# Exploring a nanobody interface with glutaredoxin

The target was glutaredoxin from Aerococcaceae.

Target sequence: MKAILYYSDKCPDTPPFVEALKAQNIDYDSINIMASMKNLKEFLALRDQKEAFLPIKAAHQAGVPVLKWGDQFIFDLEELSDL

Starting nanobody, numbered sequentially like the target: EVQLLESGGGEVQPGGSLRLSCAASGFTFSDYIMSWYRQAPGKQREWVSTIDRGGDTYYAESVKGRFTISRDNAKNTLYLQMSSLRAEDTAVYYCAAKDGKSSSRSFLFPSKLRYWGQGTLVTVKP

Structure prediction before any mutation:
């Protein structure tokens, strides 16, 4: 199982999240949602389908950075230590 | 009301040291993940360091081994000890606070509020 990080290079939360991923030795692939329309559409499909994003959408947040680990979505760096 | 007030900036020679402080008020300091960011003129704001609520610390690669982040929850104060300063460290340094409550799946409307200070200038003379 390979984790996927969805991120924006414009989001100030991305760098500390990435450093926390390194600290936990989590192997992951990265998808920059700003790099292409394909990447953005892939992320939006998840954001629009998955229950994990309901609070994100209600709060009018983008929902990045987020680590997708199987069916789990981790939004907060402090939760990474629980994996 | 939330306030973050940075201090301790100034001019320093290469190889020198400075200690930045960020006095926080208007929120429960121990509930927040605290960070330093910096912005050089004409450049994008970049992340420097984060200390979480449990005291775990994280650093940008460019500052590892030279900067130390710490917090004193009793004084509601965040610190950044900077050593071995280089010209590339010249920037306005910003304190930032982010609500450390995770997005609990039991809460439909979690808030991830983020607050910024006004900044303190650090100049490393060539």
């Amino acid at each position: 199982m390979k984790a996927i990080l969805y991120y924006s290079d414009k989001c100030p939360d991305t760098p500390p999240f990435v450093e926390a991923l390194k600290a936990q030795n989590i192997d992951y692939d990265s998808i920059n949602i700003m790099a292409s329309m394909k990447n953005l559409k892939e992320f939006l499909a998840l954001r629009d389908q998955k229950e994990a994003f309901l609070p994100i959408k209600a709060a009018h947040q983008a929902g990045v950075p987020v680590l997708k680990w199987g069916d789990q979505f981790i939004f907060d760096l402090e939760e990474l230590s629980d994996l | 009301e939330v306030q973050l007030l940075e201090s301790g900036g100034g001019e320093v020679q290469p190889g020198g040291s400075l200690r930045l402080s960020c006095a926080a008020s208007g929120f429960t300091f121990s509930d927040y993940i605290m960070s330093w960011y910096r912005q050089a003129p004409g450049k994008q704001r970049e992340w420097v360091s984060t200390i979480d609520r449990g005291g775990d610390t994280y650093y940008a690669e460019s500052v590892k081994g030279r900067f130390t982040i710490s917090r004193d929850n009793a004084k509601n104060t965040l610190y950044l000890q900077m050593s071995s300063l280089r010209a590339e460290d010249t920037a306005v340094y910003y304190c930032a606070a982010k609500d450390g409550k995770s997005s609990s799946r039991s809460f439909l409307f979690p808030s991830k509020l983020r607050y910024w200070g006004q900044g303190t200038l650090v100049t490393v003379k060539p």

All structures and binding effects described here were computed predictions, not measurements.

## Mutant 1

Replacing D to N at position 52, S to R at 102 and F to R at 107 gave a predicted loss. Binder D52 had sat against the target's similarly charged E78, while the other two made little or no contact. The mutant could not be placed reliably, leaving the cause unclear, and the starting nanobody remained the working design.

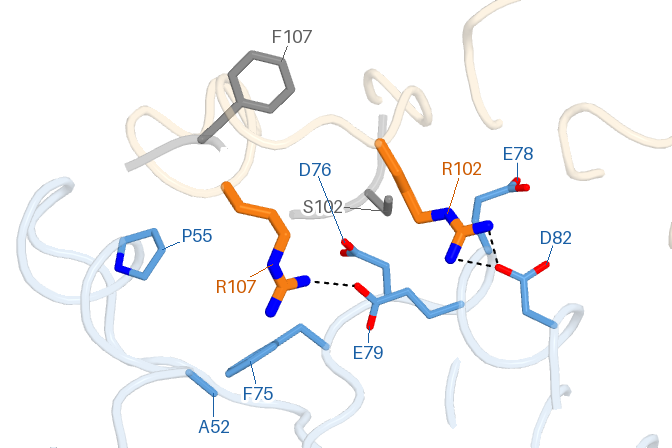
S to R at 102 and F to R at 107 with target P55, D76 and E79 (old side chains gray, new orange, target blue). Only one of the repeated predictions is pictured each time, with dashes for its possible hydrogen bonds; some don't hold up in repeat predictions, and the text doesn't count them.

## Mutant 2

R to H at position 53, with S to I at 111, came out far behind in the prediction. Binder R53 had held target E78 through packing, a salt bridge and a backbone hydrogen bond; S111 had no consistent partner. No dependable binding arrangement emerged. Losing arginine's charge was a plausible cause, though not an isolated one.

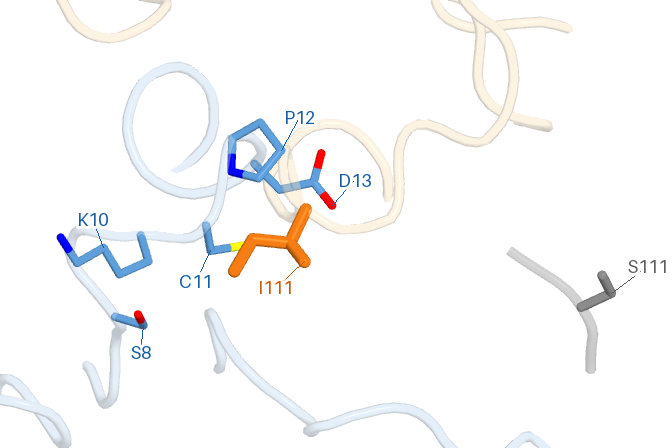
S to I at 111, overlaid on the earlier pose, with target P12 and D13.

## Mutant 3

I to V at position 33 and G to R at both 54 and 100 brought a predicted gain, becoming the working design. Where glycine had only grazed target E78, binder R54 hydrogen-bonded to that residue's backbone and to target S81. Binder V33 eased off E78, and R100 merely brushed target D76.

The nanobody also shifted, bringing its K101 against target F75 and D76, and its F107 against target L54. Extra positive charge probably suited this acidic patch, but no replacement could be credited alone.

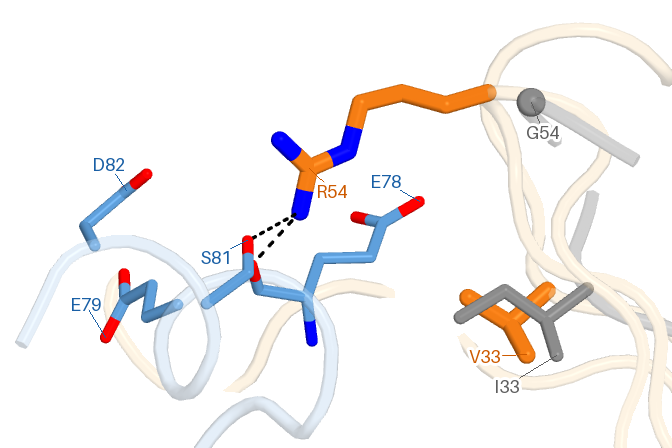
G to R at 54 and I to V at 33 with target E78 and S81.

## Mutant 4

A large predicted loss followed R to F at position 54. Phenylalanine has no charge and its ring cannot reproduce arginine's hydrogen bonds to target E78 and S81. The mutant lacked a reliable placement, suggesting a poor match with this polar surface.

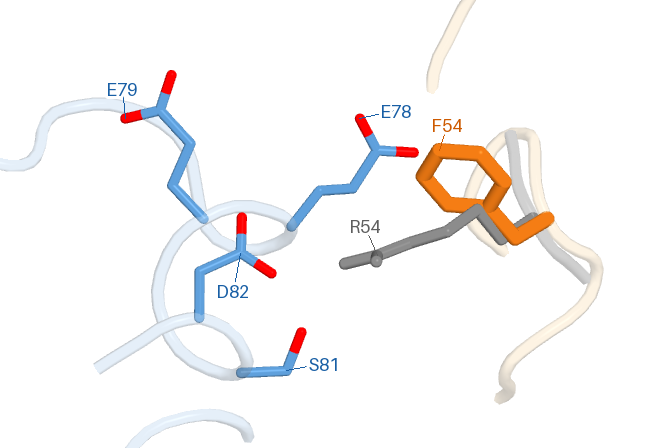
R to F at 54, overlaid on the earlier pose, with target E78 and S81.

## Mutant 5

With Y to R at position 59 and R to K at 114, the mutant fell far behind in the prediction. Binder 59 still only skimmed target E19, while K114 kept the salt bridge to target D13 but lost packing on P12. Binder Y58, K64 and S102 also lost contacts with target L77, E19 and D76, respectively, so the damage may have been distributed.

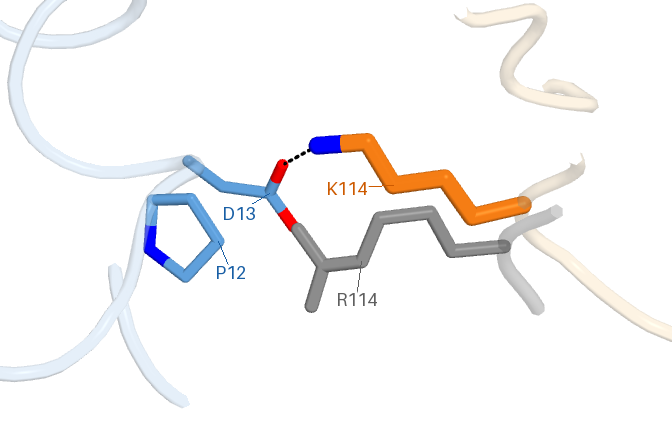
R to K at 114 with target P12 and D13.

## Mutant 6

D to T at position 52 and D to N at 99 came out ahead in the prediction, and both were carried forward. Binder T52 packed against target E78 without aspartate's repelling charge, and V33 regained its packing there. Binder 99 had no lasting contact either way. Removing negative charge near an acidic surface plausibly outweighed the contacts that binder Y58 and S102 lost with target L77 and D76.

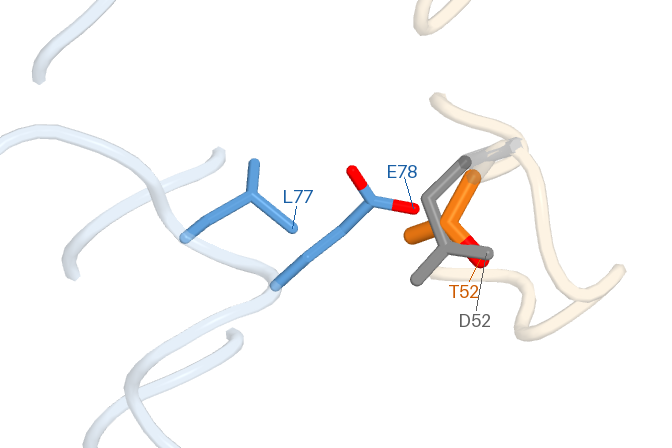
D to T at 52 with target L77 and E78.

## Mutant 7

Y to K at position 58 produced a large predicted loss. The tyrosine had rested on target E19, A20 and A23, and without it no trustworthy complex emerged. This helix apparently needed a broad ring more than another positive charge.

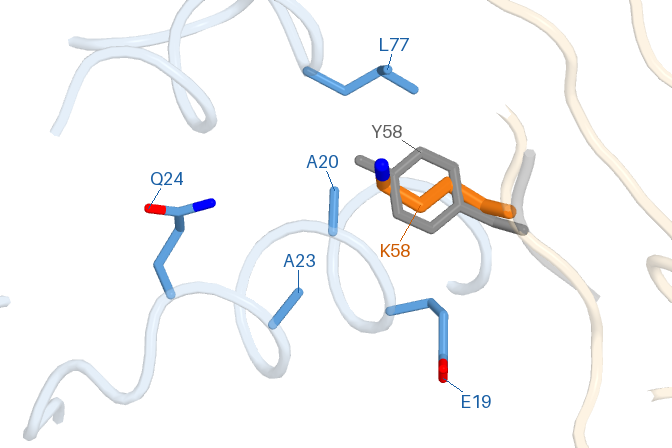
Y to K at 58 with target E19, A20 and A23.

## Mutant 8

Combining T to H at position 52, R to Y at 53 and K to T at 101 left the mutant far behind in the prediction. Binder T52 and R53 had both engaged target E78, whereas K101's contacts had become faint. Disrupting the hold on E78 was a likely cause, though the mutant's placement was too uncertain to tell.

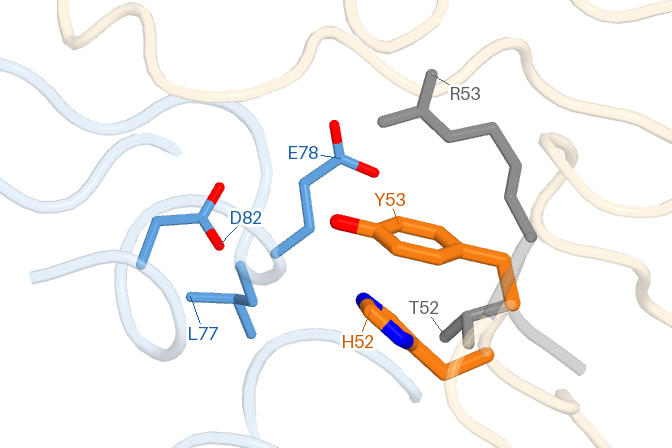
R to Y at 53 and T to H at 52 with target L77 and E78.

## Mutant 9

R to K at position 54 came out level in the prediction and was not adopted. In this working design, arginine hydrogen-bonded to target S81 and formed a salt bridge with D82; lysine only grazed target E78. Set beside phenylalanine's result, this suggested that positive charge mattered more than those particular bonds.

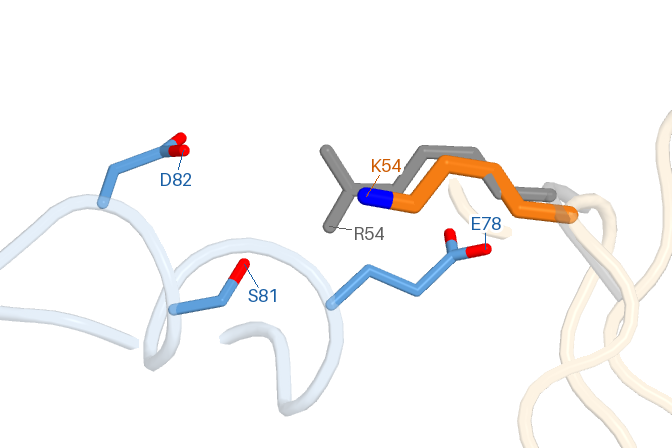
R to K at 54 with target E78, S81 and D82.

## Mutant 10

K to R at position 101 delivered a predicted gain and joined the working design. Lysine had made only glancing contacts, but arginine packed against target I56 and F75 and made a backbone hydrogen bond to D76. Binder Y58 also recovered target L77. With charge unchanged, arginine's longer reach and flat tip probably supplied the better fit.

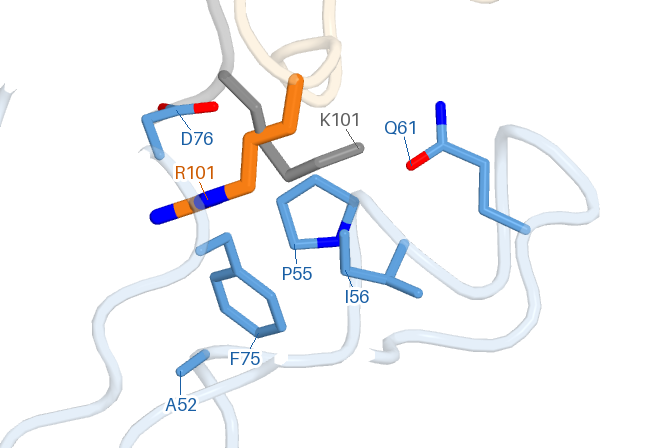
K to R at 101 with target I56, F75 and D76.

## Mutant 11

V to Y at position 33 and Y to N at 59 came out behind in the prediction. Valine had packed only on target E78; tyrosine covered D76 through E78 and added hydrogen bonds. Binder 59 stayed peripheral. However, binder Y58 lost target L77, and R101 lost its bond to target D76. The contacts alone did not explain why this trade was unfavorable.

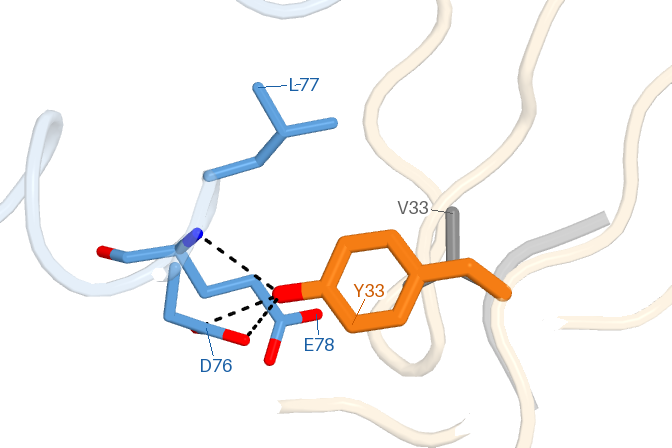
V to Y at 33 with target D76, L77 and E78.

## Mutant 12

R to K at positions 54 and 101, plus L to E at 113, gave a predicted loss. The lysines gave up the arginines' hydrogen bonds and packing, while binder 113 still just brushed target Q61. Binder Y58 and W116 also slipped off target L77 and P12. Earlier single replacements pointed to position 101 more than 54, without clearing 113.

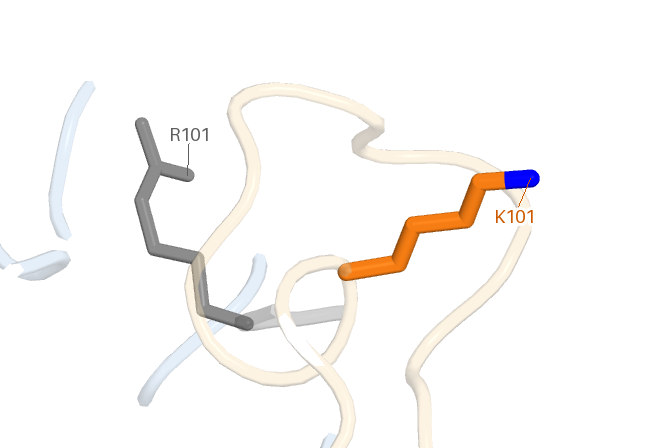
R to K at 101, with the old binder overlaid on the new pose and no target residue close enough to draw.

## Mutant 13

V to K at position 33, K to E at 98 and R to L at 101 caused a large predicted loss. Binder K33 traded packing on target E78 for a salt bridge to D76, and L101 retained only target I56. Binder E98 turned a salt bridge with target D13 into a meeting of like charges, probably a substantial part of the cost.

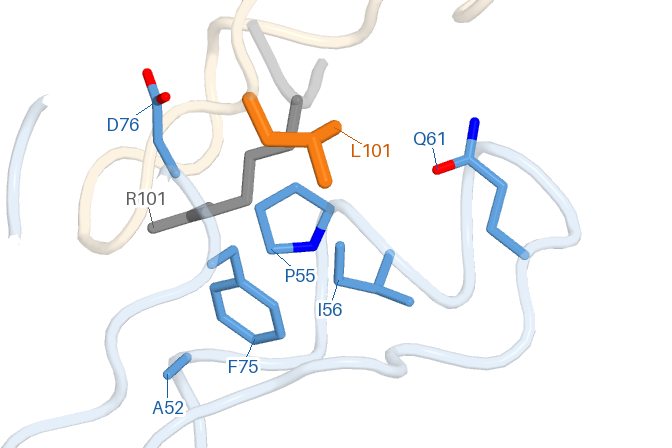
R to L at 101 with target I56, F75 and D76.

## Mutant 14

The prediction was essentially unchanged by R to Y at position 100, so arginine stayed. Tyrosine packed against target F75, D76 and L77, where arginine had hardly reached D76. But binder V33 and R101 lost their packing, so the changes may have cancelled.

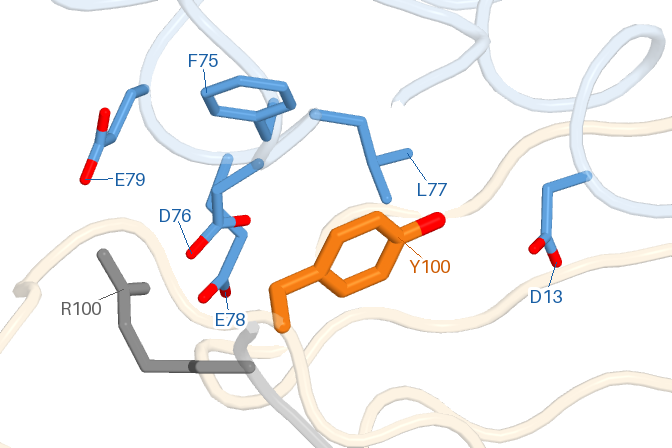
R to Y at 100 with target F75, D76 and L77.

## Mutant 15

R to S at position 54, R to Q at 100 and S to T at 104 finished far behind in the prediction. Binder S54 lacked the hydrogen bonds to target E78 and S81, and T104 lost a faint contact with target P55. Binder Q100 settled against target D76, but R101 left target I56 and F75. Shedding two positive charges may have hurt.

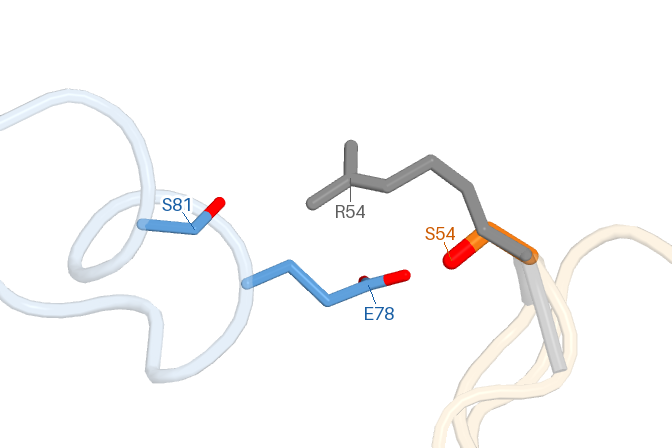
R to S at 54 with target E78 and S81.

## Mutant 16

S to R at position 103 was a predicted tie and was not kept. Serine had skimmed target P55; arginine hydrogen-bonded to the backbone of target F73 and paired with E79. Binder R101 lost its bond to target D76, perhaps offsetting those additions.

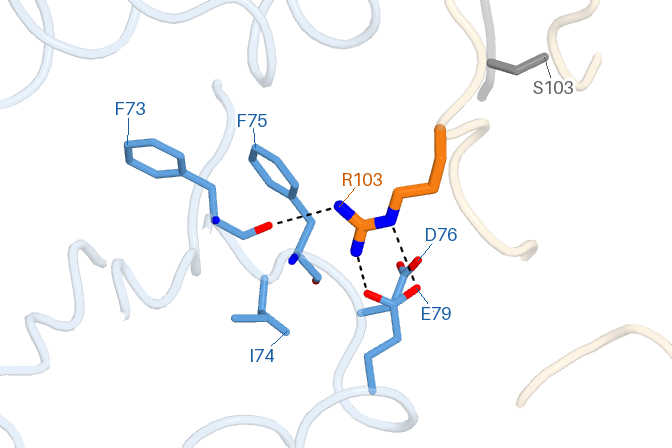
S to R at 103 with target F73 and E79, the old binder overlaid on the new pose.

## Mutant 17

A large predicted loss came from V to D at position 33 with K to S at 98. These put an acid where valine had met target E78 and removed a salt bridge to target D13. Either could have hurt, and no reliable complex emerged to distinguish them.

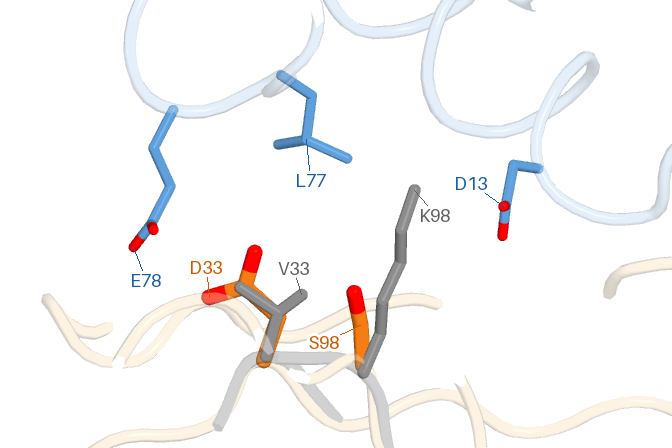
K to S at 98 and V to D at 33, overlaid on the earlier pose, with target D13 and E78.

## Mutant 18

T to Y at position 50 came out far behind in the prediction. Threonine had lightly touched target P16 and L77. The mutant had no convincing placement, possibly because the ring was too bulky for that space.

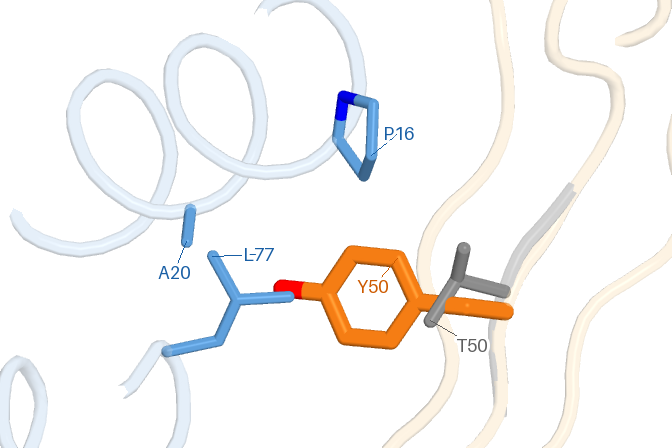
T to Y at 50 with target P16, A20 and L77.

## Mutant 19

R to K at positions 53 and 114 yielded a large predicted loss. Both lysines preserved the arginines' contacts, with target E78 and D13 respectively, although binder Y58 lost target L77. The contacts did not account for so large a drop.

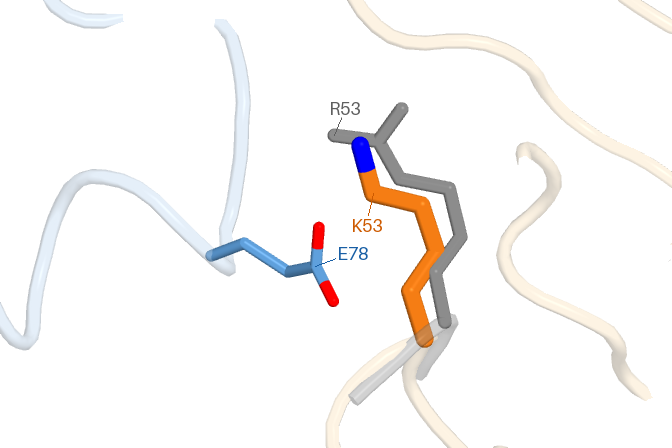
R to K at 53 with target E78.

## What this target wants from a binder

Mutant 10 was the best design, far ahead of the start in the prediction. It carried I to V at position 33, D to T at 52, G to R at 54 and 100, D to N at 99 and K to R at 101.

Final sequence: EVQLLESGGGEVQPGGSLRLSCAASGFTFSDYVMSWYRQAPGKQREWVSTITRRGDTYYAESVKGRFTISRDNAKNTLYLQMSSLRAEDTAVYYCAAKNRRSSSRSFLFPSKLRYWGQGTLVTVKP

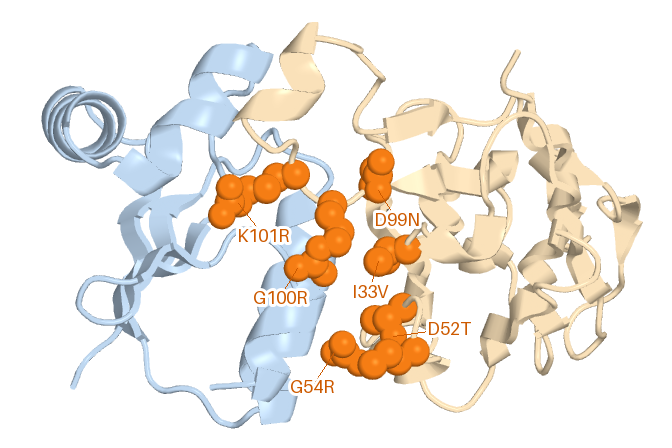
The final complex, with the target pale blue, the binder pale orange and changed side chains as orange spheres.

The predictions favored positive side chains facing the target's acids: binder R53 at E78, K98 and R114 at D13, and K64 at E19. Binder position 54 accepted arginine or lysine, whereas 101 preferred arginine against target I56 and F75. Aromatic binder residues supplied broad packing, with Y37 and W116 on target P12, W47 on P15, P16 and E19, and Y58 on E19, A20 and L77.

At binder positions 33, 50 and 52, the predictions favored compact, uncharged side chains. They argued against phenylalanine at 54, tyrosine at 50, lysine at 58 and lysines at 53 and 114 together. Combined replacements also suggested avoiding acids beside target D13 or E78, and extra contacts were no guarantee of a predicted gain when existing ones gave way.